A tryptophan on a helix, with a tyrosine and an arginine about a turn away, marks the site addressed here on the HTH lysR-type domain-containing protein of a Thorarchaeota archaeon. The binder is a 63-residue minibinder, an acidic loop followed by two helices. All structures and binding effects here are inferred by computation, not observed.

Target: MEIVRSLRPRWKLWLEKSGVYVFGLGAYTLLRAIQKTGSLSEGARLAGMSYRYAWGVVRKIEKQLGVKLIETHRGGAVGGGGATVTEAALELMSVFSKIGDEFERVAARTFPRD

Starting binder: DDDDDDLFKSNEEFVAELKREMAAALQKVVELEASGGSAAEVQKYKDEYMSLKFDLADFLAQQ

Computed backbone of the complex, before any changes:
């Protein structure tokens, strides 16, 4: 089994509803950035997304799941609208990160390092 | 890395959607004021309208 010992596992995670892609690493990264900055505009920038693309990512998931992922409110001090991640978004982010953490634990046991 | 496509095919389509959501927020204010909705609930939709208005203005300034 020496050939397997030279390998390191990688993985991708996304969540589906009825066989349709809903939530993946991009959405997770964006919501974390919005949570950190309090702004969709600034969060999009940190996530490497255009504002239009980021807005579309959030809106599409909201439509697919029938829940809000961000609550928008009067903007902050500079030029952008304010945004707060919702409990639903926190729940999705939590599940996503928990599954990823479990994968890393399994990977570490199956592919031990020296 | 995600398989998600851009929801909008043009800036014009995106602007139209933002304006549609702004109009929906104002309509909600009108409905709540007519039905005796709470001041807090009314203010929630006024704040949503203003947030979308700022986002639209910011987007247009970046064009």
């Amino acid at each position: 089994m020496e050939i397997v010992r030279s390998l390191r596992p990688r993985w991708k995670l996304w969540l589906e509803k009825s066989g349709v892609y809903v939530f993946g690493l991009g959405a997770y990264t964006l919501l974390r950035a919005i949570q950190k900055t309090g702004s969709l505009s600034e969060g999009a920038r940190l996530a490497g997304m255009s504002y239009r693309y980021a807005w579309g990512v959030v809106r599409k998931i909201e439509k697919q799941l029938g829940v809000k992922l961000i609550e928008t409110h009067r903007g902050g001090a500079v030029g952008g609208g304010g945004a707060t991640v919702t409990e639903a978004a926190l729940e999705l982010m939590s599940v996503f990160s928990k599954i990823g953490d479990e994968f890393e634990r399994v990977a570490a046991r199956t592919f031990p390092r020296d | 890395d995600d398989d998600d496509d851009d929801l909008f095919k043009s800036n014009e389509e995106f602007v139209a959607e933002l304006k549609r959501e702004m109009a929906a927020a104002l309509q909600k204010v009108v409905e709540l004021e007519a039905s005796g909705g709470s001041a807090a609930e009314v203010q929630k939709y006024k704040d949503e309208y203003m947030s979308l208005k700022f986002d639209l203005a910011d987007f247009l300034a970046q064009q």

At the start, binder Phe8, Phe14 and Leu18 gather around that tryptophan, Trp55, while binder Asp6, Ser10 and Asn11 make polar contacts with target Arg52. Each variant is built from, and compared with, the best design so far, called the reference.

## Variant 1: L7F + S10L

The L7F + S10L variant underperforms the reference in predicted binding. In the reference, binder Leu7 lies against target Gly56, and the Ser10 backbone hydrogen-bonds to target Arg52. The variant cannot be placed reliably, so its contacts offer no explanation. Both swaps are dropped.

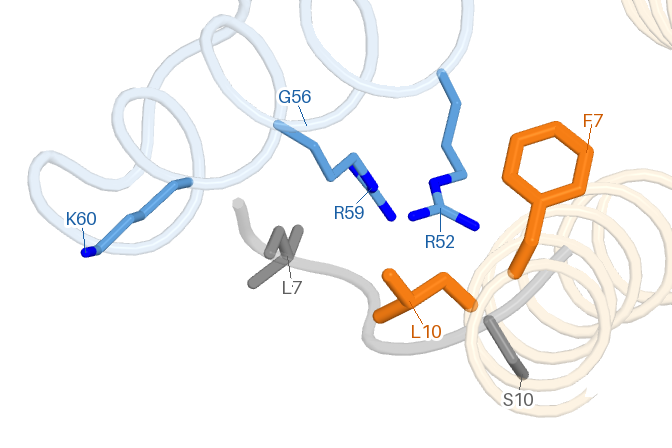
L7F + S10L laid onto the reference pose, with old side chains gray, new ones orange, and target Arg52, Gly56, Arg59 and Lys60 blue. Throughout, dashed lines are the polar contacts of just the one model drawn; some don't hold up in repeat predictions, and the text doesn't count them.

## Variant 2: L7M + D55G

Modeled next is L7M + D55G, which appears to enhance binding. Binder Met7 keeps the contact with target Gly56 and also reaches Arg59 and Lys63, plausibly because methionine is long and flexible. Binder Asp55 only grazes target Tyr51, whereas Gly55 hydrogen-bonds to it through the backbone. Binder Ser51 also gains a bond to the target Thr72 backbone. Neither swap can be credited alone, and both enter the reference.

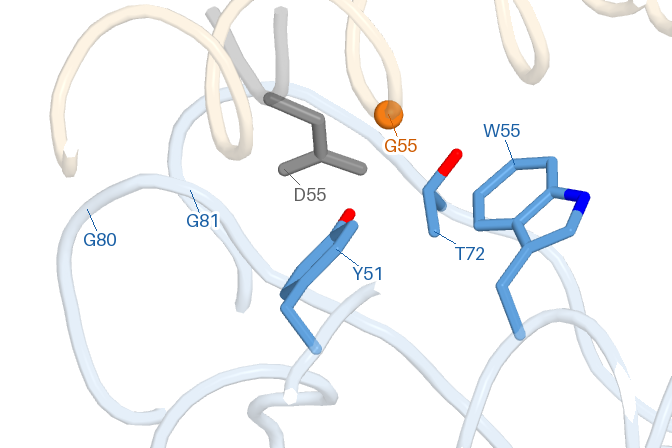
D55G beside target Tyr51, Trp55 and Thr72.

## Variant 3: D4W + D6Y + F54Y

D4W + D6Y + F54Y leaves the binder's predicted hold far looser. In the reference, binder Asp4 brushes target Tyr53, Asp6 forms a salt bridge with target Arg52, and Phe54 rests on target Thr72, His73 and Arg74. No dependable pose emerges. Losing the charge opposite Arg52 may contribute, as may the added bulk.

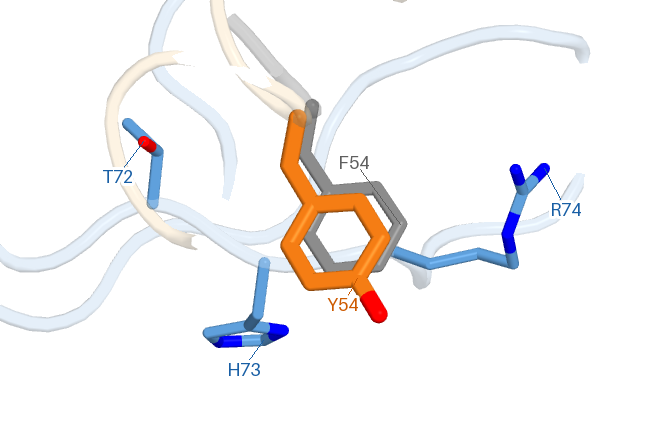
F54Y beside target Thr72, His73 and Arg74.

## Variant 4: L18Y

The binder bearing L18Y is expected to stick worse than the reference. Binder Leu18 sits against target Trp55, and with tyrosine there the pose is uncertain. A larger, rigid ring with a polar tip probably fits less well beside the indole than a compact aliphatic group.

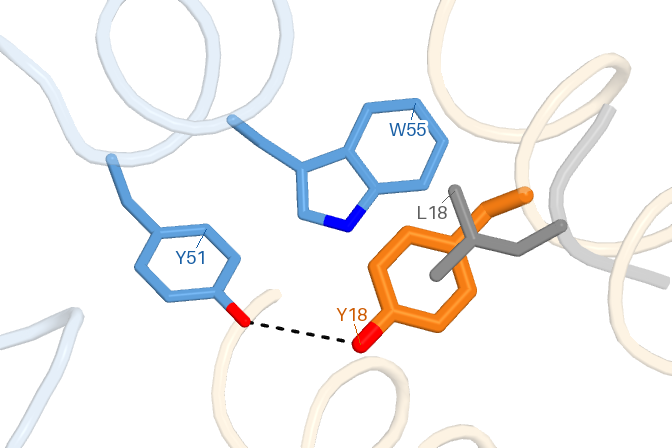
L18Y beside target Tyr51 and Trp55.

## Variant 5: D1N + F8D

With D1N + F8D in place, computed binding falls sharply. The binder Asp1 backbone bonds to target Tyr21 in the reference, and Phe8 covers target Arg52 and Trp55. The variant has no trustworthy pose. Loss of the ring is the likelier cause, since aspartate cannot replace its nonpolar surface, but the swaps are not separated here.

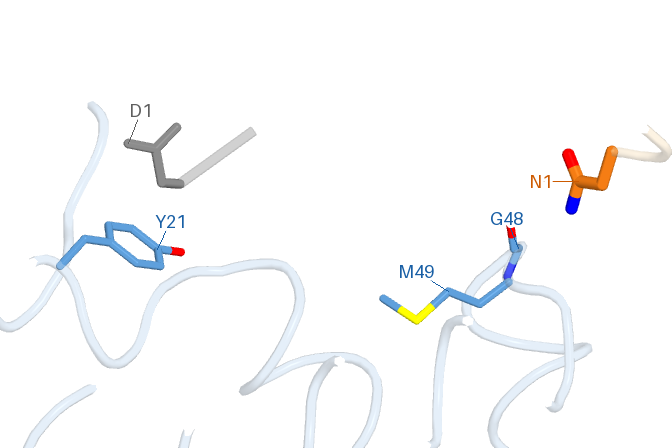
D1N laid onto the reference pose, near target Tyr21, Gly48 and Met49.

## Variant 6: D1Q + S51V

The D1Q + S51V variant is predicted to underperform the reference. Binder Asp1 meets target Tyr21 through its backbone, while Ser51 hydrogen-bonds to target Thr72 through both backbone and hydroxyl. Valine lacks that hydroxyl, which may matter, though the variant's placement is too uncertain to tell.

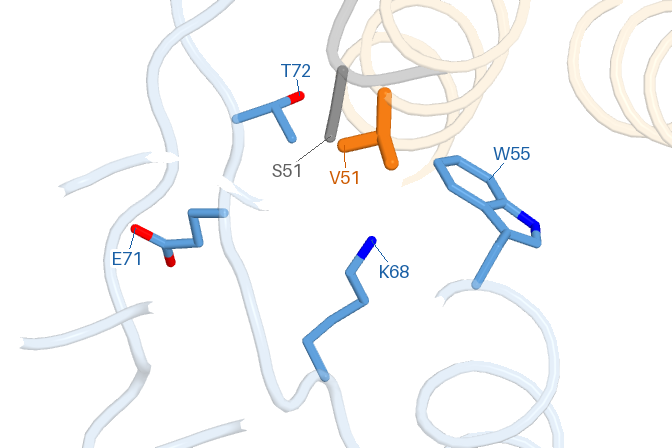
S51V near target Trp55, Lys68, Glu71 and Thr72.

## Variant 7: K9R + F54D + F59H

Here the model carries K9R + F54D + F59H, and binding appears about unchanged. Binder position 9 skims target Arg52 either way. As the pose shifts, position 54 moves from target Thr72, His73 and Arg74 to Gly80, and position 59 from target Tyr51 to Arg52. Binder Ser51 loses its bonds to Thr72, but Asp4 and Phe8 gain contacts, perhaps in compensation. The reference stays.

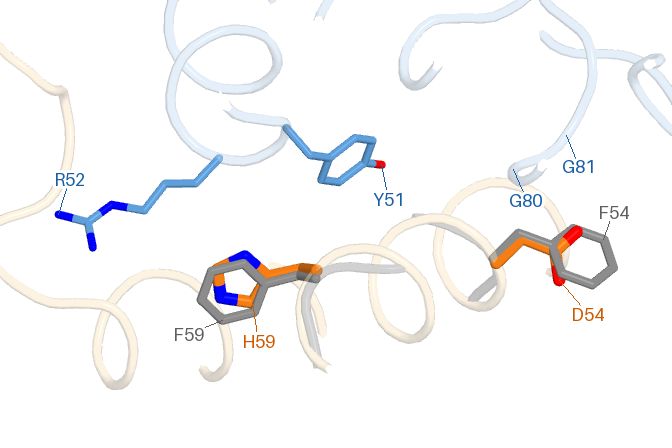
F54D + F59H near target Tyr51, Arg52 and Gly80, with the old binder laid onto the new pose.

## Variant 8: S10L

S10L alone leaves the modeled hold much looser. Binder Ser10 bonds to target Arg52 through its backbone, which leucine also has, so that contact does not directly explain the loss. With no reliable pose, one can only infer that the loop needs a small or polar residue here.

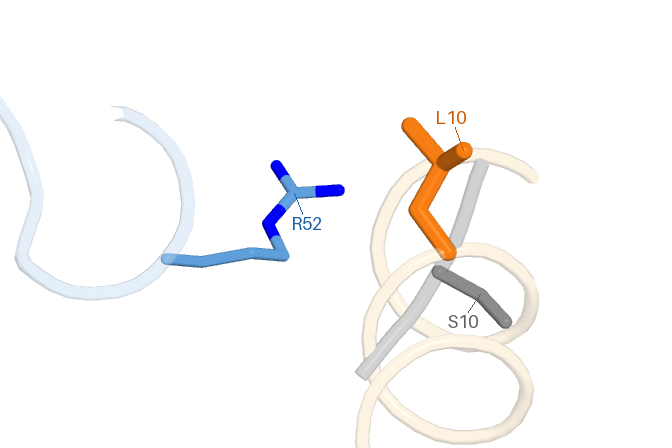
S10L beside target Arg52.

## Variant 9: N11D

The binder bearing N11D is predicted to stick better than the reference. The hydrogen bond from binder Asn11 to target Arg52 becomes a salt bridge, and binder Phe8 gains contact with target Gly56. Aspartate has nearly the shape of asparagine, so the gain probably comes from complementing the arginine's charge. N11D is carried forward.

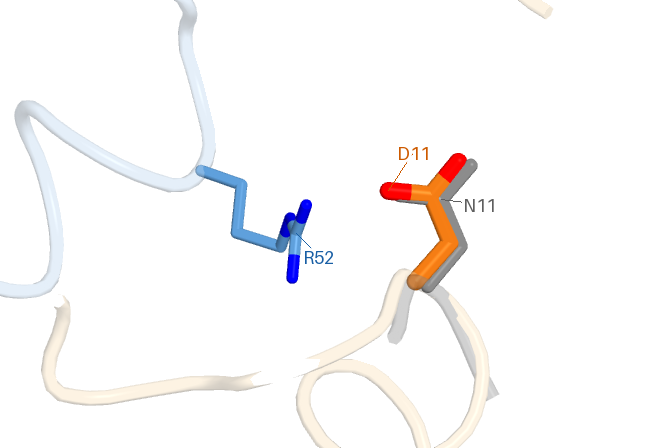
N11D beside target Arg52.

## Variant 10: D3A + F14Y + L18N

With D3A + F14Y + L18N in place, predicted binding drops steeply. In the reference, binder Asp3 touches target Tyr21, Phe14 nestles among target Tyr51, Arg52 and Trp55, and Leu18 adjoins Trp55. The variant finds no convincing pose. Polar groups at 14 and 18 may be costly to bury in this cluster.

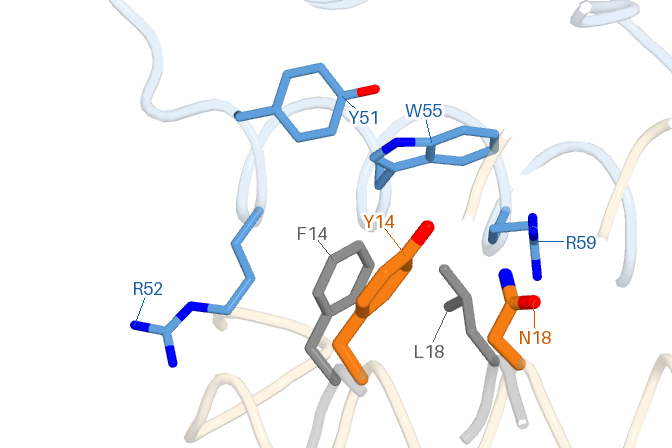
F14Y + L18N near target Tyr51, Arg52, Trp55 and Arg59.

## Variant 11: E17Y + F54R + G55D

The E17Y + F54R + G55D variant outperforms the reference in computed binding. Binder position 17 trades a salt bridge with target Lys63 for packing against Trp55. Binder Arg54 still touches target His73 and adds hydrogen bonds to Thr72, which a phenyl ring cannot supply. Binder Asp55 keeps the backbone bond to target Tyr51, and both touches and hydrogen-bonds to Trp55.

Fuller enclosure of the tryptophan may outweigh the contacts that binder Met7 and Phe8 give up. All three swaps are kept, so position 55 regains its starting residue among new neighbors.

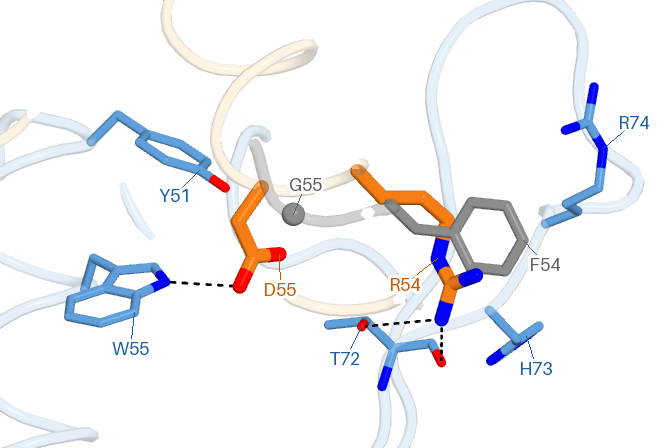
F54R + G55D near target Tyr51, Trp55, Thr72 and His73.

## Variant 12: D1N

Modeled on its own, D1N appears to leave binding essentially unaffected. Binder Asp1 only grazes target Leu25, and Asn1 only grazes Tyr53. Binder Tyr17 gains a bond to target Arg59, while Asp3 leaves target Tyr21. The swap is not kept, but its neutrality points toward F8D as the problem in variant 5.

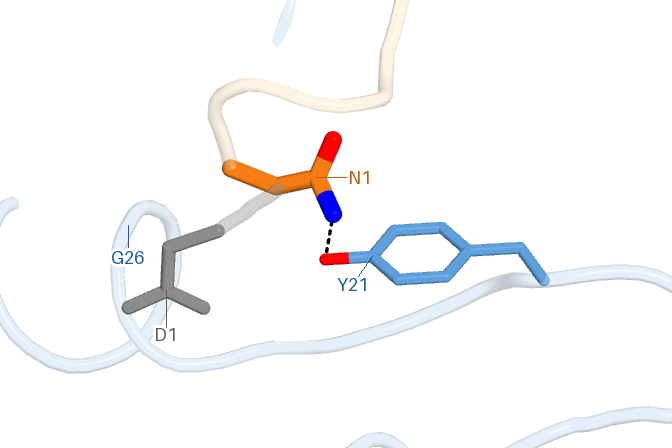
D1N near target Tyr21 and Gly26, with the old binder laid onto the new pose.

## Variant 13: D6I + S51R

D6I + S51R loosens the predicted hold. The pose shifts, and binder position 6 gives up its salt bridge with target Arg52 to lie against Gly56, Arg59 and Lys60. Binder Arg51 replaces the hydrogen bond to target Thr72 with a salt bridge to Glu62, but sits near the like-charged Lys68. That repulsion and the contacts lost along the binder's loop could both contribute.

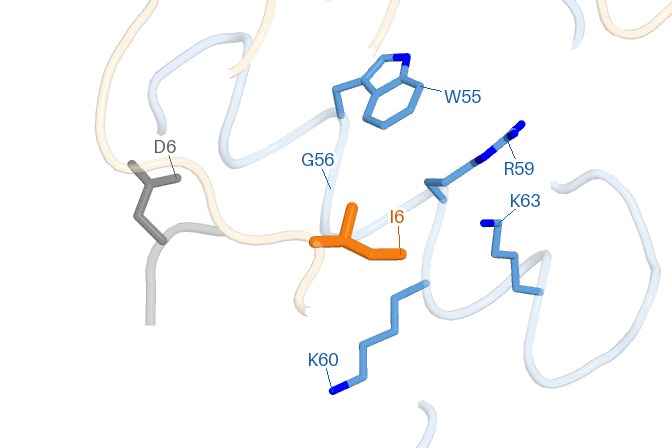
D6I near target Gly56, Arg59 and Lys60, with the old binder laid onto the new pose.

## Variant 14: D1P + L52A

The binder bearing D1P + L52A is expected to stick less well than the reference. Binder Pro1 finds target Trp14, but shortening Leu52 removes its contact with target Trp55, and binder Gln62 loses its bond to target Ser41. A new contact at the terminus apparently does not repay those losses.

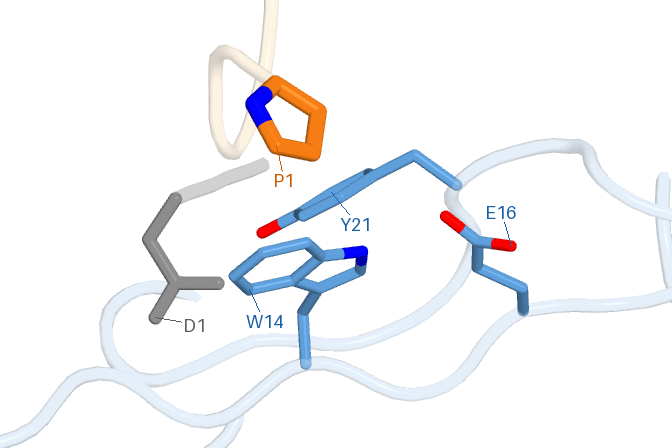
D1P near target Trp14, Glu16 and Tyr21, with the old binder laid onto the new pose.

## Variant 15: D3S + F14M + Y17F

With D3S + F14M + Y17F in place, modeled binding falls a long way. Binder Asp3 contacts target Tyr21 in the reference, and Phe14 and Tyr17 both lean on target Trp55. The new contacts cannot be read with confidence. Methionine may fill the space of the flat Phe14 ring poorly, though any of the swaps could contribute.

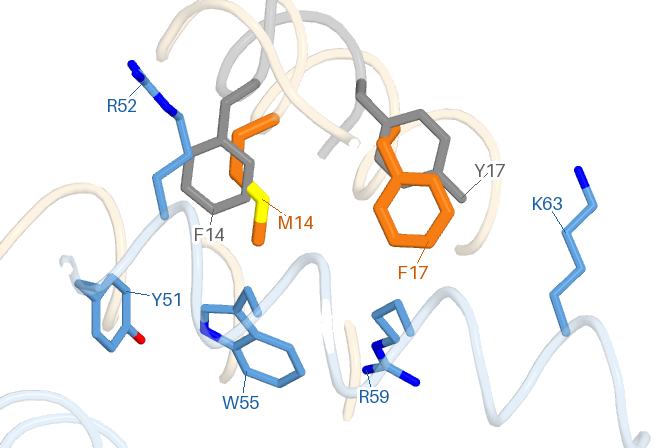
F14M + Y17F near target Tyr51, Arg52, Trp55 and Arg59.

## Variant 16: D1S + S51L + R54E

The D1S + S51L + R54E variant greatly underperforms the reference in predicted binding. Binder Ser1 has no lasting contact, Leu51 touches target Thr72 without the serine's hydrogen bond, and Glu54 merely brushes target Arg74. Binder Ser10 and Leu52 also lose their contacts with target Arg52 and Trp55, respectively. Giving up the Thr72 bonds, with these wider losses, is a plausible cause.

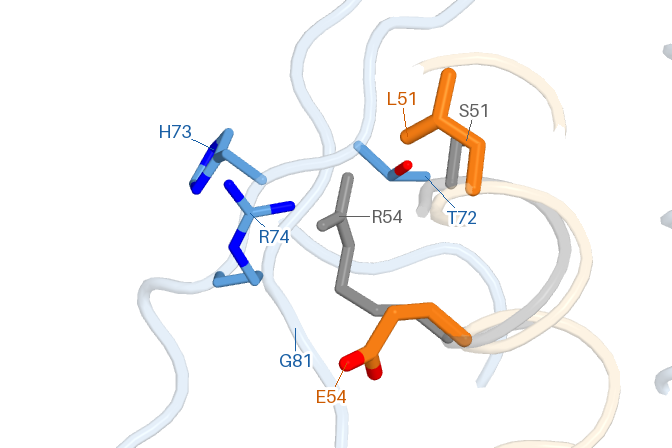
S51L + R54E near target Thr72, His73 and Arg74.

## Variant 17: D11N + F14Y + Q62Y

This model carries D11N + F14Y + Q62Y, which appears to impair binding severely. The swaps remove binder Asp11's charge opposite target Arg52, add a hydroxyl to the closely surrounded Phe14, and replace the Gln62 amide that bonds to target Ser41. No pose is reliable. Variant 9 suggests that D11N accounts for some of the loss.

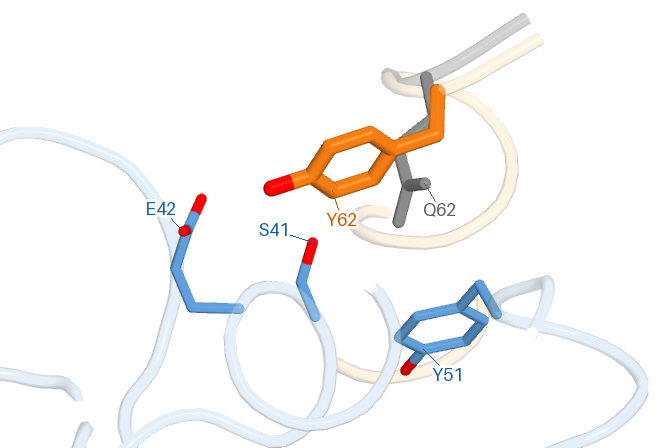
Q62Y laid onto the reference pose, near target Ser41, Glu42 and Tyr51.

## Variant 18: A24E + D58E

A24E + D58E leaves the computed hold about as it was. Binder position 24 makes no stable target contact either way. The longer Glu58 keeps target Tyr51 and reaches Ser41 and the Gly81 backbone, while binder Arg54 slips off target His73. The changes may offset each other, and neither swap is kept.

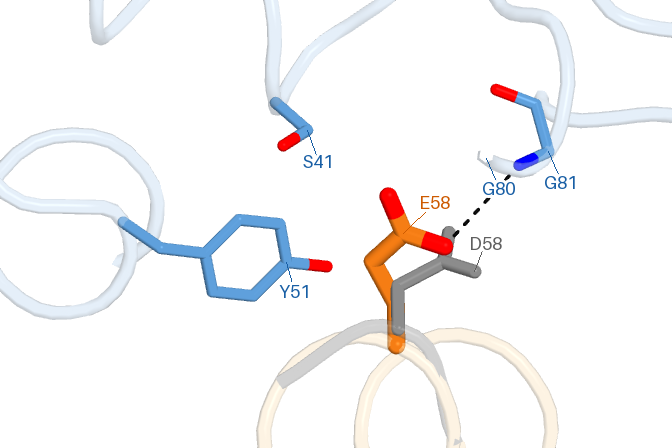
D58E near target Ser41, Tyr51 and Gly81.

## Variant 19: L18Q + R54Q + D55N

The binder bearing L18Q + R54Q + D55N is predicted to stick far worse than the reference. Binder Gln18 still touches target Trp55, but with a more polar side chain. Gln54 leaves target Thr72 and His73 for Gly81, and Asn55 bonds to target Tyr51 but loses Trp55. Poorer engagement of both Trp55 and Thr72 is the likely cause.

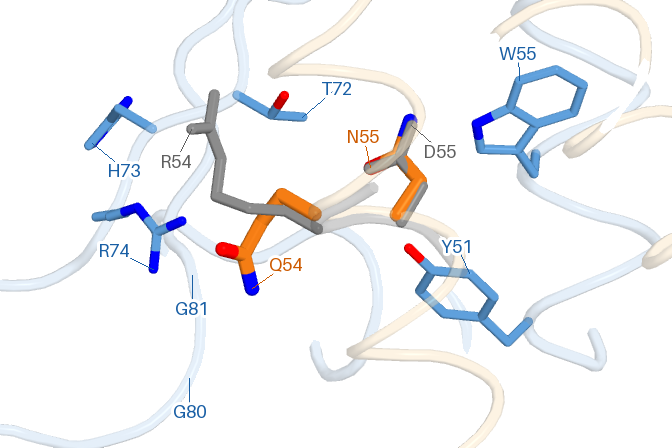
R54Q + D55N near target Tyr51, Trp55, Thr72 and Gly81.

## What the target wants

The best design is variant 11, which differs from the start by L7M + N11D + E17Y + F54R. Its predicted binding is far better than the starting binder's, and its interface is modeled with confidence.

Final binder: DDDDDDMFKSDEEFVAYLKREMAAALQKVVELEASGGSAAEVQKYKDEYMSLKRDLADFLAQQ

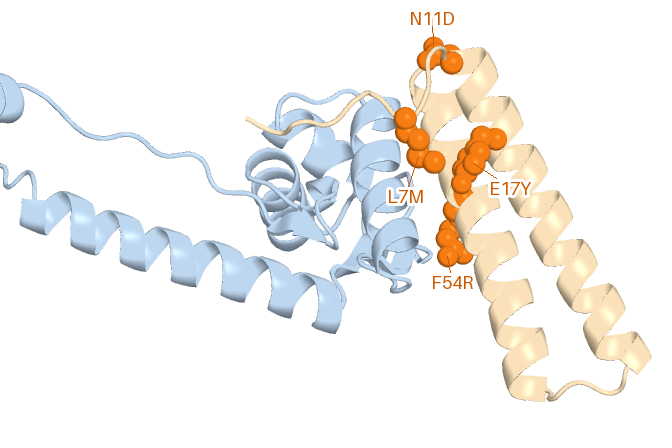
The final complex, with the target pale blue, the binder pale orange, and side chains that differ from the start as orange spheres.

The predictions favor a largely nonpolar enclosure for target Trp55: rings at binder Phe8, Phe14 and Tyr17, aliphatic side chains at Leu18 and Leu52, and a hydrogen bond from Asp55. For target Arg52 they favor acidic partners at binder positions 6 and 11, with Asp11 the one gain traced to a single swap, and a small serine at position 10.

Around this core, the favored design offers target Thr72 hydrogen-bonding side chains at Ser51 and Arg54, and sets Asp58, Phe59 and Gln62 against target Tyr51. Flexible binder Met7 lies over target Gly56 and Arg59, while acidic Glu21 pairs with target Arg59 and Lys63. These preferences are less certain, since they rest on combined swaps or on contacts alone.

The predictions argue most directly against leucine at binder position 10 and tyrosine at 18. Combined swaps also warn against replacing Phe8 or Phe14, making position 18 polar, trimming Leu52, removing the charge at 6, or surrendering the bonds to target Thr72 without compensation elsewhere.